The target is the heavy metal-binding domain-containing protein of Actinacidiphila oryziradicis.

Target sequence (possibly a single domain): MEMHTTDGLPIPDHRPLTKAWLVWEEAAGGETASVFAGLKQKAADQGADAIVGVRLIVSASDGYLKWVAYGTALRHSGV

Starting nanobody (VHH) binder, numbered sequentially along the chain: EVQLVESGGGLVQAGGSLRLSCAASGSSFELSLLRWYRQAPGKQRELVASIGFNGRTEYVDSVKGRFTISRDNAENTLYLQMNSLKPEDTAVYYCWDGLGFFGAKGYWGQGTQVTVSS

All structures and effects on binding described here are computed predictions, not measurements.

## Variant 1: L31→D

Binder L31, in CDR1, rests against target K40 and I51 and shares a backbone hydrogen bond with I51. In the L31→D variant, predicted binding is far weaker than in the running best, here the starting design. No reliable binding pose emerges. Aspartate probably loses the nonpolar contact with I51 and is costly to strip of water, even near a lysine.

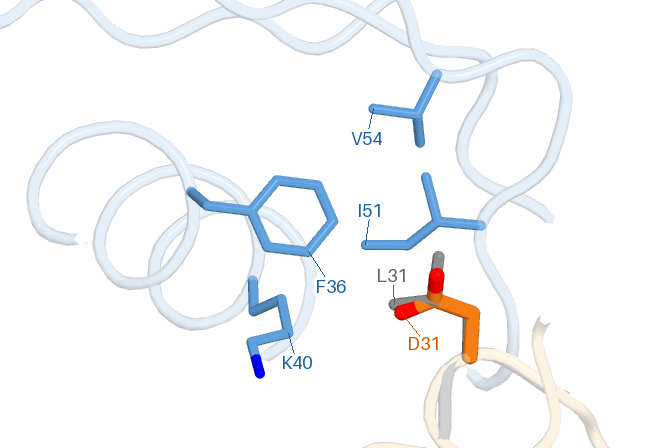
Binder L31→D is overlaid on the earlier pose, with the old side chain gray, the new one orange and target F36, K40, I51 and V54 blue. Each close-up shows one of several predicted models, with close polar atoms joined by dashes; a bond that most other predictions lack is treated as absent in the text.

## Variant 2: L99→N

Binder L99, in CDR3, has no consistent contact with the target. Introduced into the running best, L99→N produces essentially no change in predicted binding and is not kept. The asparagine only grazes target V52, suggesting that the position is too loosely engaged in this design for the exchange to matter.

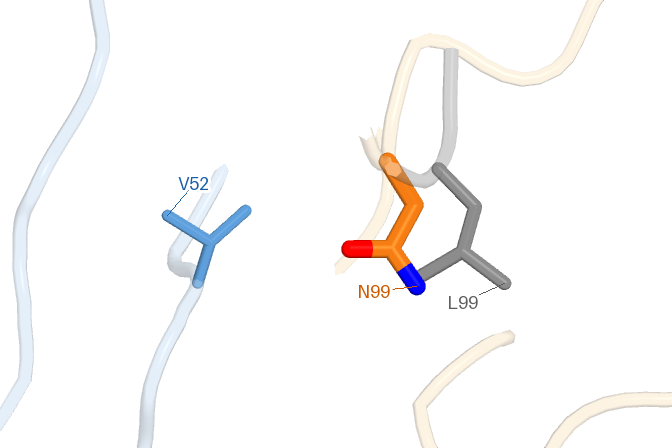
Binder L99→N is shown beside target V52.

## Variant 3: L31→F and F53→S

Binder L31 contacts target K40 and I51. Binder F53, in CDR2, lies against target helix residues K40, A43 and A44 and the stretch from A48 to I51, with a backbone hydrogen bond to D49. Following L31→F and F53→S, the complex is predicted to be far less stable, and its geometry is uncertain. Serine cannot cover the surface that the phenyl ring does, a plausible cause, although this variant does not separate the mutations.

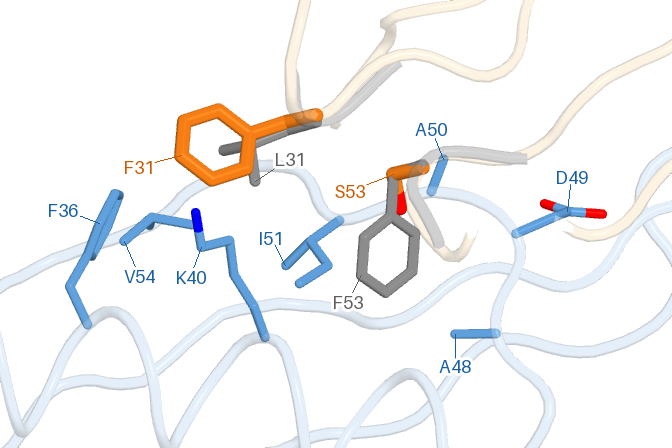
Binder L31→F and F53→S are overlaid on the earlier pose near target F36, K40, D49 and I51.

## Variant 4: F53→Y and N54→D

Binder F53 sits between the target's helix and strand, and its CDR2 neighbor N54 touches target A44. With F53→Y and N54→D, the modelled association is much weaker than in the running best. The nanobody cannot be placed reliably. Both mutations add polarity beside the helix alanines, so the hydroxyl, the charge or both may be responsible.

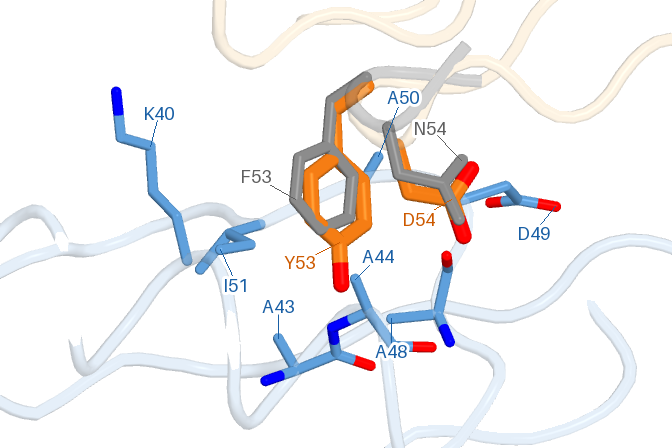
Binder F53→Y and N54→D are overlaid on the earlier pose near target K40, A43, A44 and D49.

## Variant 5: L33→K

Binder L33, in CDR1, leans on target strand residues D49 and H76. Introduced into the running best, L33→K produces a large loss in predicted binding, leaving no dependable pose. Although lysine could in principle pair with D49, the site appears to prefer a compact nonpolar group to a long, charged one.

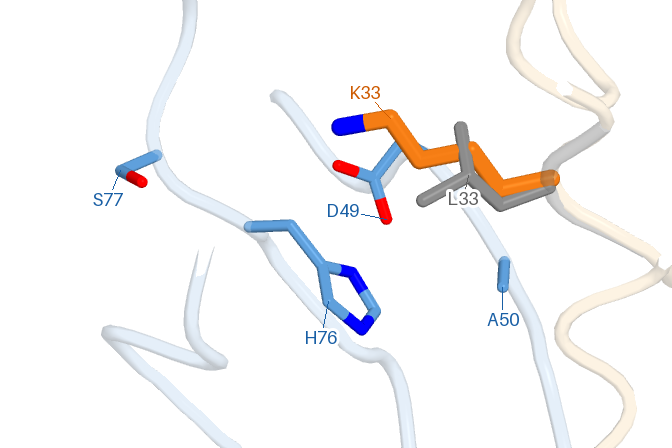
Binder L33→K is overlaid on the earlier pose near target D49, A50, H76 and S77.

## Variant 6: L31→D and G52→T

Binder L31 lies against target K40 and I51, while G52, in CDR2, just reaches target D49. Following L31→D and G52→T, the computed complex is much less stable and has no well-defined arrangement. L31→D causes a large loss by itself and could account for this one, so the effect of threonine is unknown.

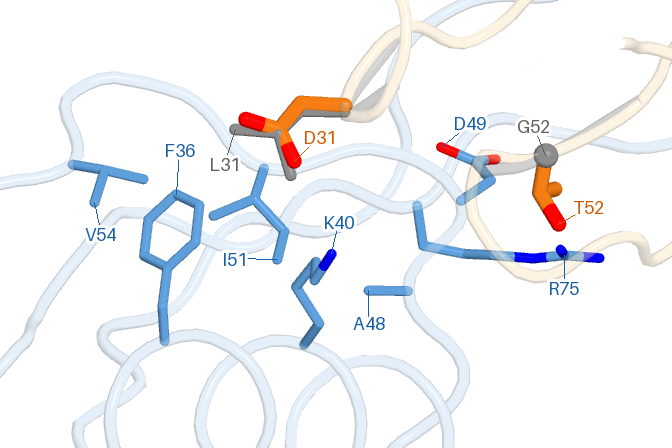
Binder L31→D and G52→T are overlaid on the earlier pose near target K40, D49, I51 and R75.

## Variant 7: L31→R and G52→E

These mutations replace the binder leucine on target K40 and I51 and the binder glycine that skims target D49. In the L31→R, G52→E variant, binding is expected to be far weaker than in the running best. The new contacts cannot be assigned. Arginine may be repelled by K40 and glutamate by D49, but neither effect is isolated.

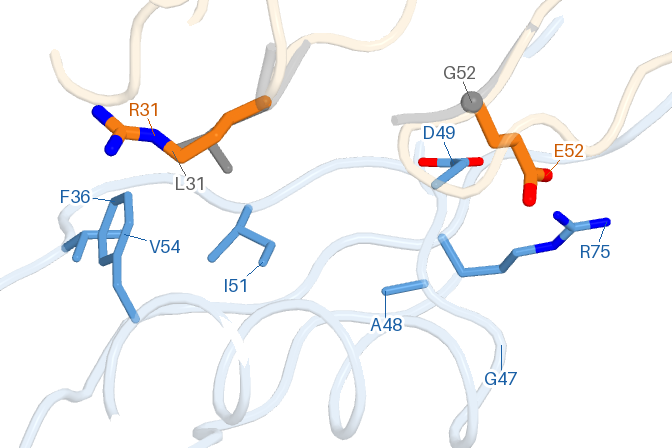
Binder L31→R and G52→E are overlaid on the earlier pose near target F36, D49, I51 and R75.

## Variant 8: F53→H

Binder F53 covers a largely nonpolar patch that includes target A43, A44, A48, A50 and I51. Introduced into the running best, F53→H produces a steep drop in modelled binding. No trustworthy pose remains. Histidine keeps a flat ring but is smaller and more polar, probably a poor match for an alanine-rich surface.

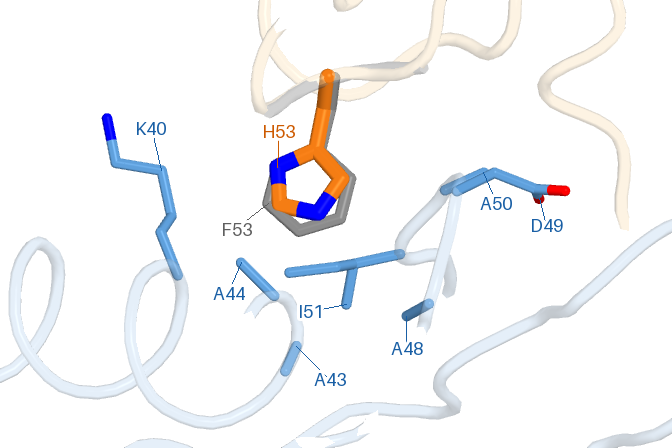
Binder F53→H is overlaid on the earlier pose near target A43, A44, A48, A50 and I51.

## Variant 9: F53→Y

This mutation adds only a hydroxyl to the binder ring lodged between target K40, A43, A44 and the strand carrying I51. Following F53→Y, the complex is predicted to be far less stable, with no settled orientation. The hydroxyl may lack room or a hydrogen-bond partner. Tyrosine alone is thus enough for a loss like that of variant 4.

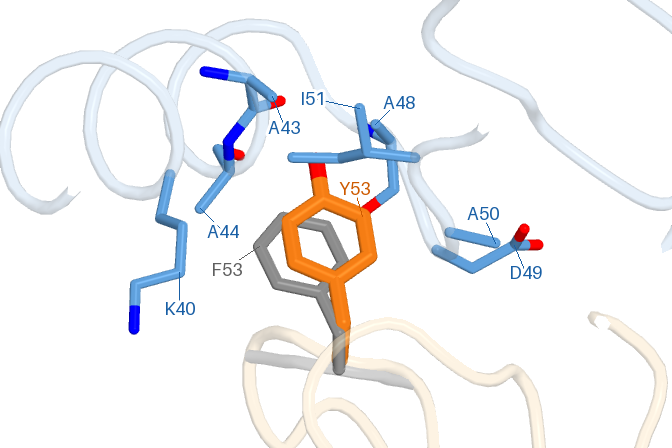
Binder F53→Y is overlaid on the earlier pose near target K40, A43, A44 and I51.

## Variant 10: L31→I and R56→T

Binder L31 contacts target K40 and I51, and R56, in CDR2, lies near the similarly charged target R75. With L31→I and R56→T, predicted binding is much weaker than in the running best. The pose is uncertain, and the original contacts do not readily explain the loss. Isoleucine's branching near the backbone may fit poorly, or R56 may contribute despite the apparent repulsion.

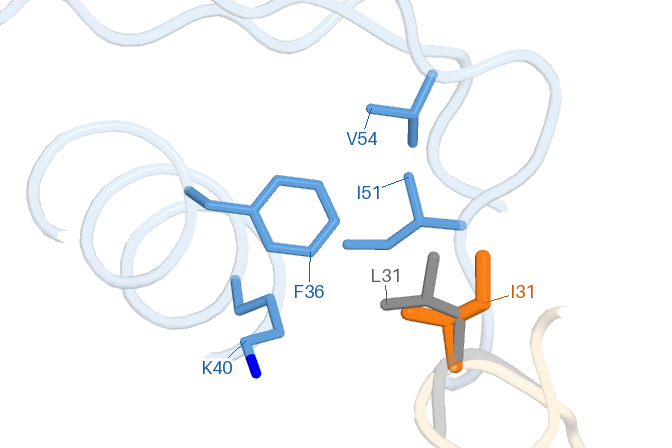
Binder L31→I is overlaid on the earlier pose near target F36, K40, I51 and V54.

## Variant 11: S28→D and L31→D

In the binder's CDR1, S28 has no lasting target contact, whereas L31 meets target K40 and I51. Introduced into the running best, S28→D and L31→D produce a large loss in computed binding. No credible pose is found. As in variant 6, aspartate at position 31 is a sufficient explanation, and little can be inferred about its partner mutation.

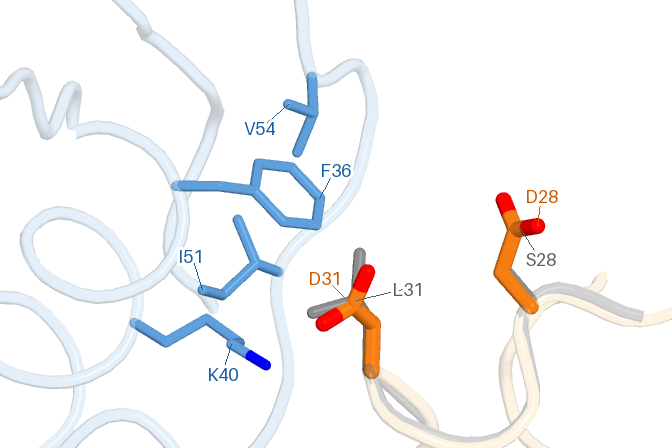
Binder S28→D and L31→D are overlaid on the earlier pose near target F36, K40, I51 and V54.

## Variant 12: R35→Q and Y59→F

Binder R35, in CDR1, forms a salt bridge with target loop residue D13 and lies along R15, hydrogen-bonding to its backbone. Binder Y59, in CDR2, brushes target V79. Following R35→Q and Y59→F, the modelled complex is less stable. Its contacts are unreliable, but neutral glutamine cannot keep the salt bridge, and removing the tyrosine hydroxyl may also contribute.

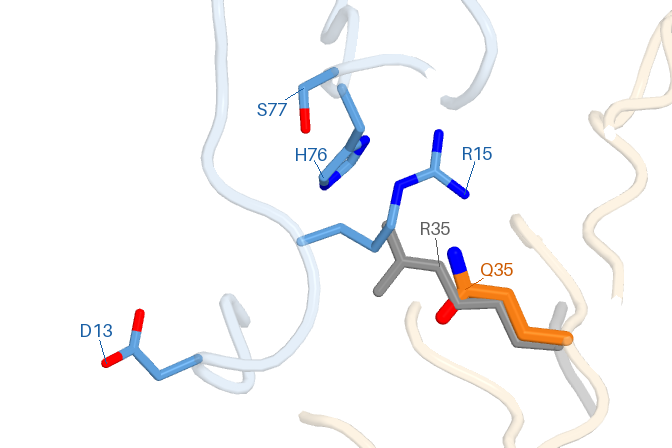
Binder R35→Q is shown with target D13, R15, H76 and S77.

## Variant 13: L31→F

The running best is still the starting design, whose L31 touches target K40 and I51. In the L31→F variant, predicted binding is stronger than in the running best, and the mutation is carried forward. F31 preserves those contacts and the backbone hydrogen bond to I51 while also reaching target F36 and V54. The larger ring probably fills a hydrophobic site that leucine only partly occupies. This points to F53→S as the source of the loss in variant 3.

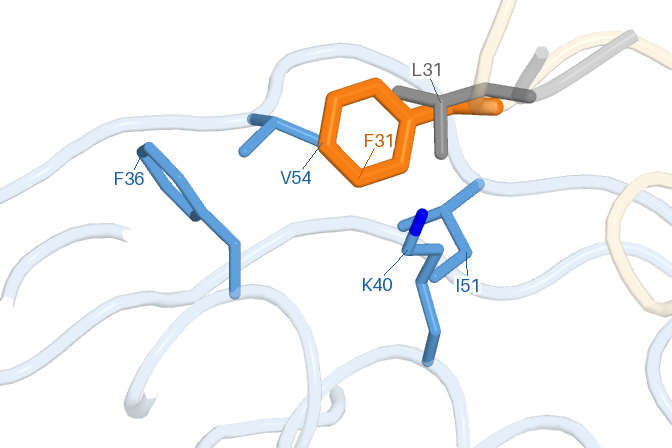
Binder L31→F is shown with target F36, K40, I51 and V54.

## Variant 14: F31→Q

Binder F31 now sits among target F36, K40, I51 and V54. Introduced into the running best, F31→Q produces a large loss in predicted binding, so F31 stays. The variant has no reliable pose. Since glutamine is neutral, the site seems to disfavor polar side chains even without a charge.

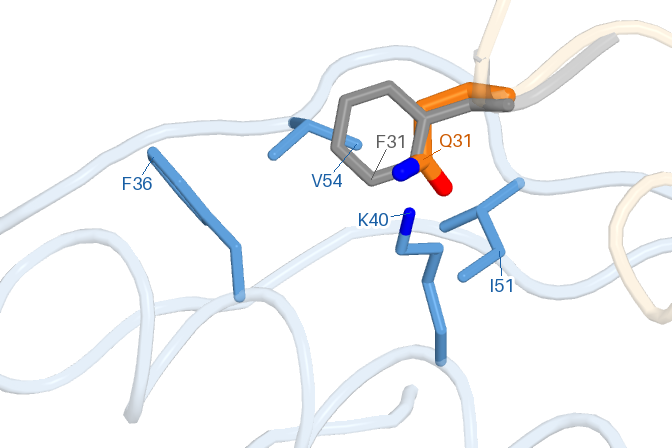
Binder F31→Q is overlaid on the earlier pose near target F36, K40, I51 and V54.

## Variant 15: E58→D and G98→I

In the running best, binder E58 (CDR2) rests on target G78 and V79, and G98 (CDR3) makes no persistent contact. Following E58→D and G98→I, the complex is predicted to be more stable, and both mutations are kept.

D58 forms a salt bridge with target R15 and still touches G78, while I98 lightly contacts target A50, V52, L74 and H76. Binder F102 gains contact with target V52, and binder R35 no longer lies along R15. The shorter acid may be better placed for charge pairing, and isoleucine may begin to cover the nonpolar strand surface, but their contributions cannot be separated.

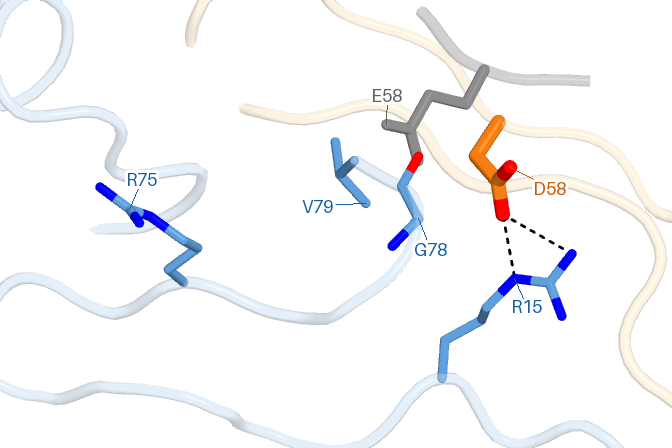
Binder E58→D is shown with target R15, R75, G78 and V79.

## Variant 16: R35→W and S50→W

Binder R35 hydrogen-bonds to the backbone of target H14 and R15, and S50, in CDR2, grazes target V79. With R35→W and S50→W, modelled binding is far weaker than in the running best, and neither mutation is kept.

Both tryptophans touch and hydrogen-bond to target H76, and W50 also meets D49 and G78. The pose shifts, bringing binder L33, Y37 and L47 against target A50, P12 and V79, respectively. However, L47 loses target R15, and binder D58 loses its salt bridge and its contact with G78. The bulky rings probably push the nanobody away from R15, at a cost the new contacts do not repay.

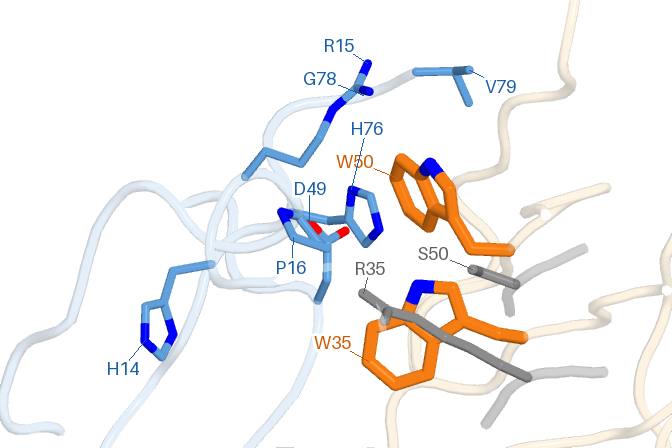
Binder R35→W and S50→W are shown with target H14, R15, D49, H76, G78 and V79.

## Variant 17: L99→N

Binder L99 now makes marginal contact with target V52. Introduced into the running best, L99→N produces a gain in predicted binding and is retained.

N99 hydrogen-bonds to the backbone of target I51 and sits against V52. Binder I98 settles onto target V52 and L74, and binder Y59 gains a backbone hydrogen bond to target R15, while framework W108 loses contact with target T5. The same mutation is neutral in variant 2, so the intervening mutations, perhaps the adjacent I98, probably position the amide to reach the strand.

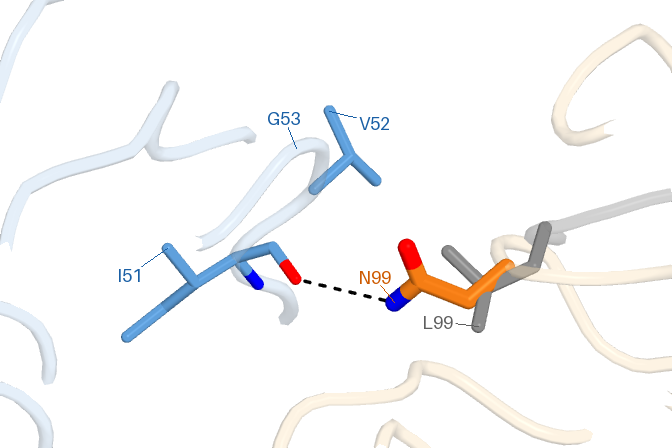
Binder L99→N is shown with target I51, V52 and G53.

## Overall best design

The best design carries L31→F, E58→D, G98→I and L99→N. It has a confidently modelled interface and is predicted to bind far better than the starting design.

Final sequence: EVQLVESGGGLVQAGGSLRLSCAASGSSFEFSLLRWYRQAPGKQRELVASIGFNGRTDYVDSVKGRFTISRDNAENTLYLQMNSLKPEDTAVYYCWDINGFFGAKGYWGQGTQVTVSS

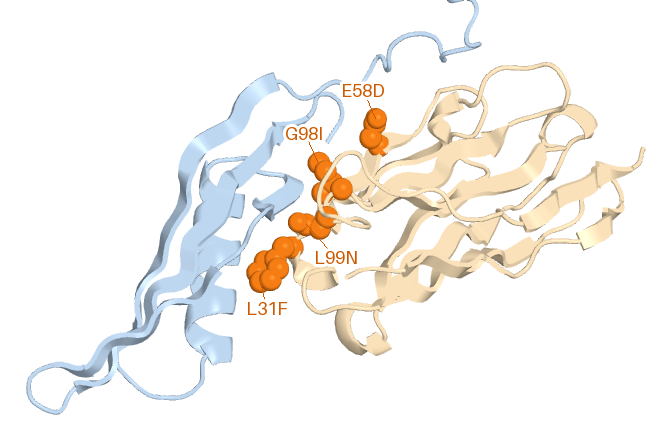
The final complex is shown with the target pale blue, the binder pale orange and the side chains that differ from the start as orange spheres.

## What the target wants from a binder

The predictions favor hydrophobic side chains between the target's helix and strand, supported by hydrogen bonds to the backbone of target D49 and I51. Phenylalanine is the best residue tried at both binder positions 31 and 53: F31 reaches target F36 and V54, and F53 covers the alanine-rich patch. Beside them, leucine is preferred to lysine at position 33, and binder E30, never varied, pairs with target K40.

Around target R15, the favored design uses a backbone-directed hydrogen bond from binder R35, a salt bridge from D58, and further contacts from L47 and Y59. In CDR3, it places nonpolar I98 on target V52 and L74 and the small amide of N99 at the backbone of target I51. D58 and I98 are supported only as a pair, and N99 helps only in the later background.

The predictions disfavor polar or charged residues at position 31, even close analogues of phenylalanine at 53, and paired tryptophans at 35 and 50 that shift the binder's pose.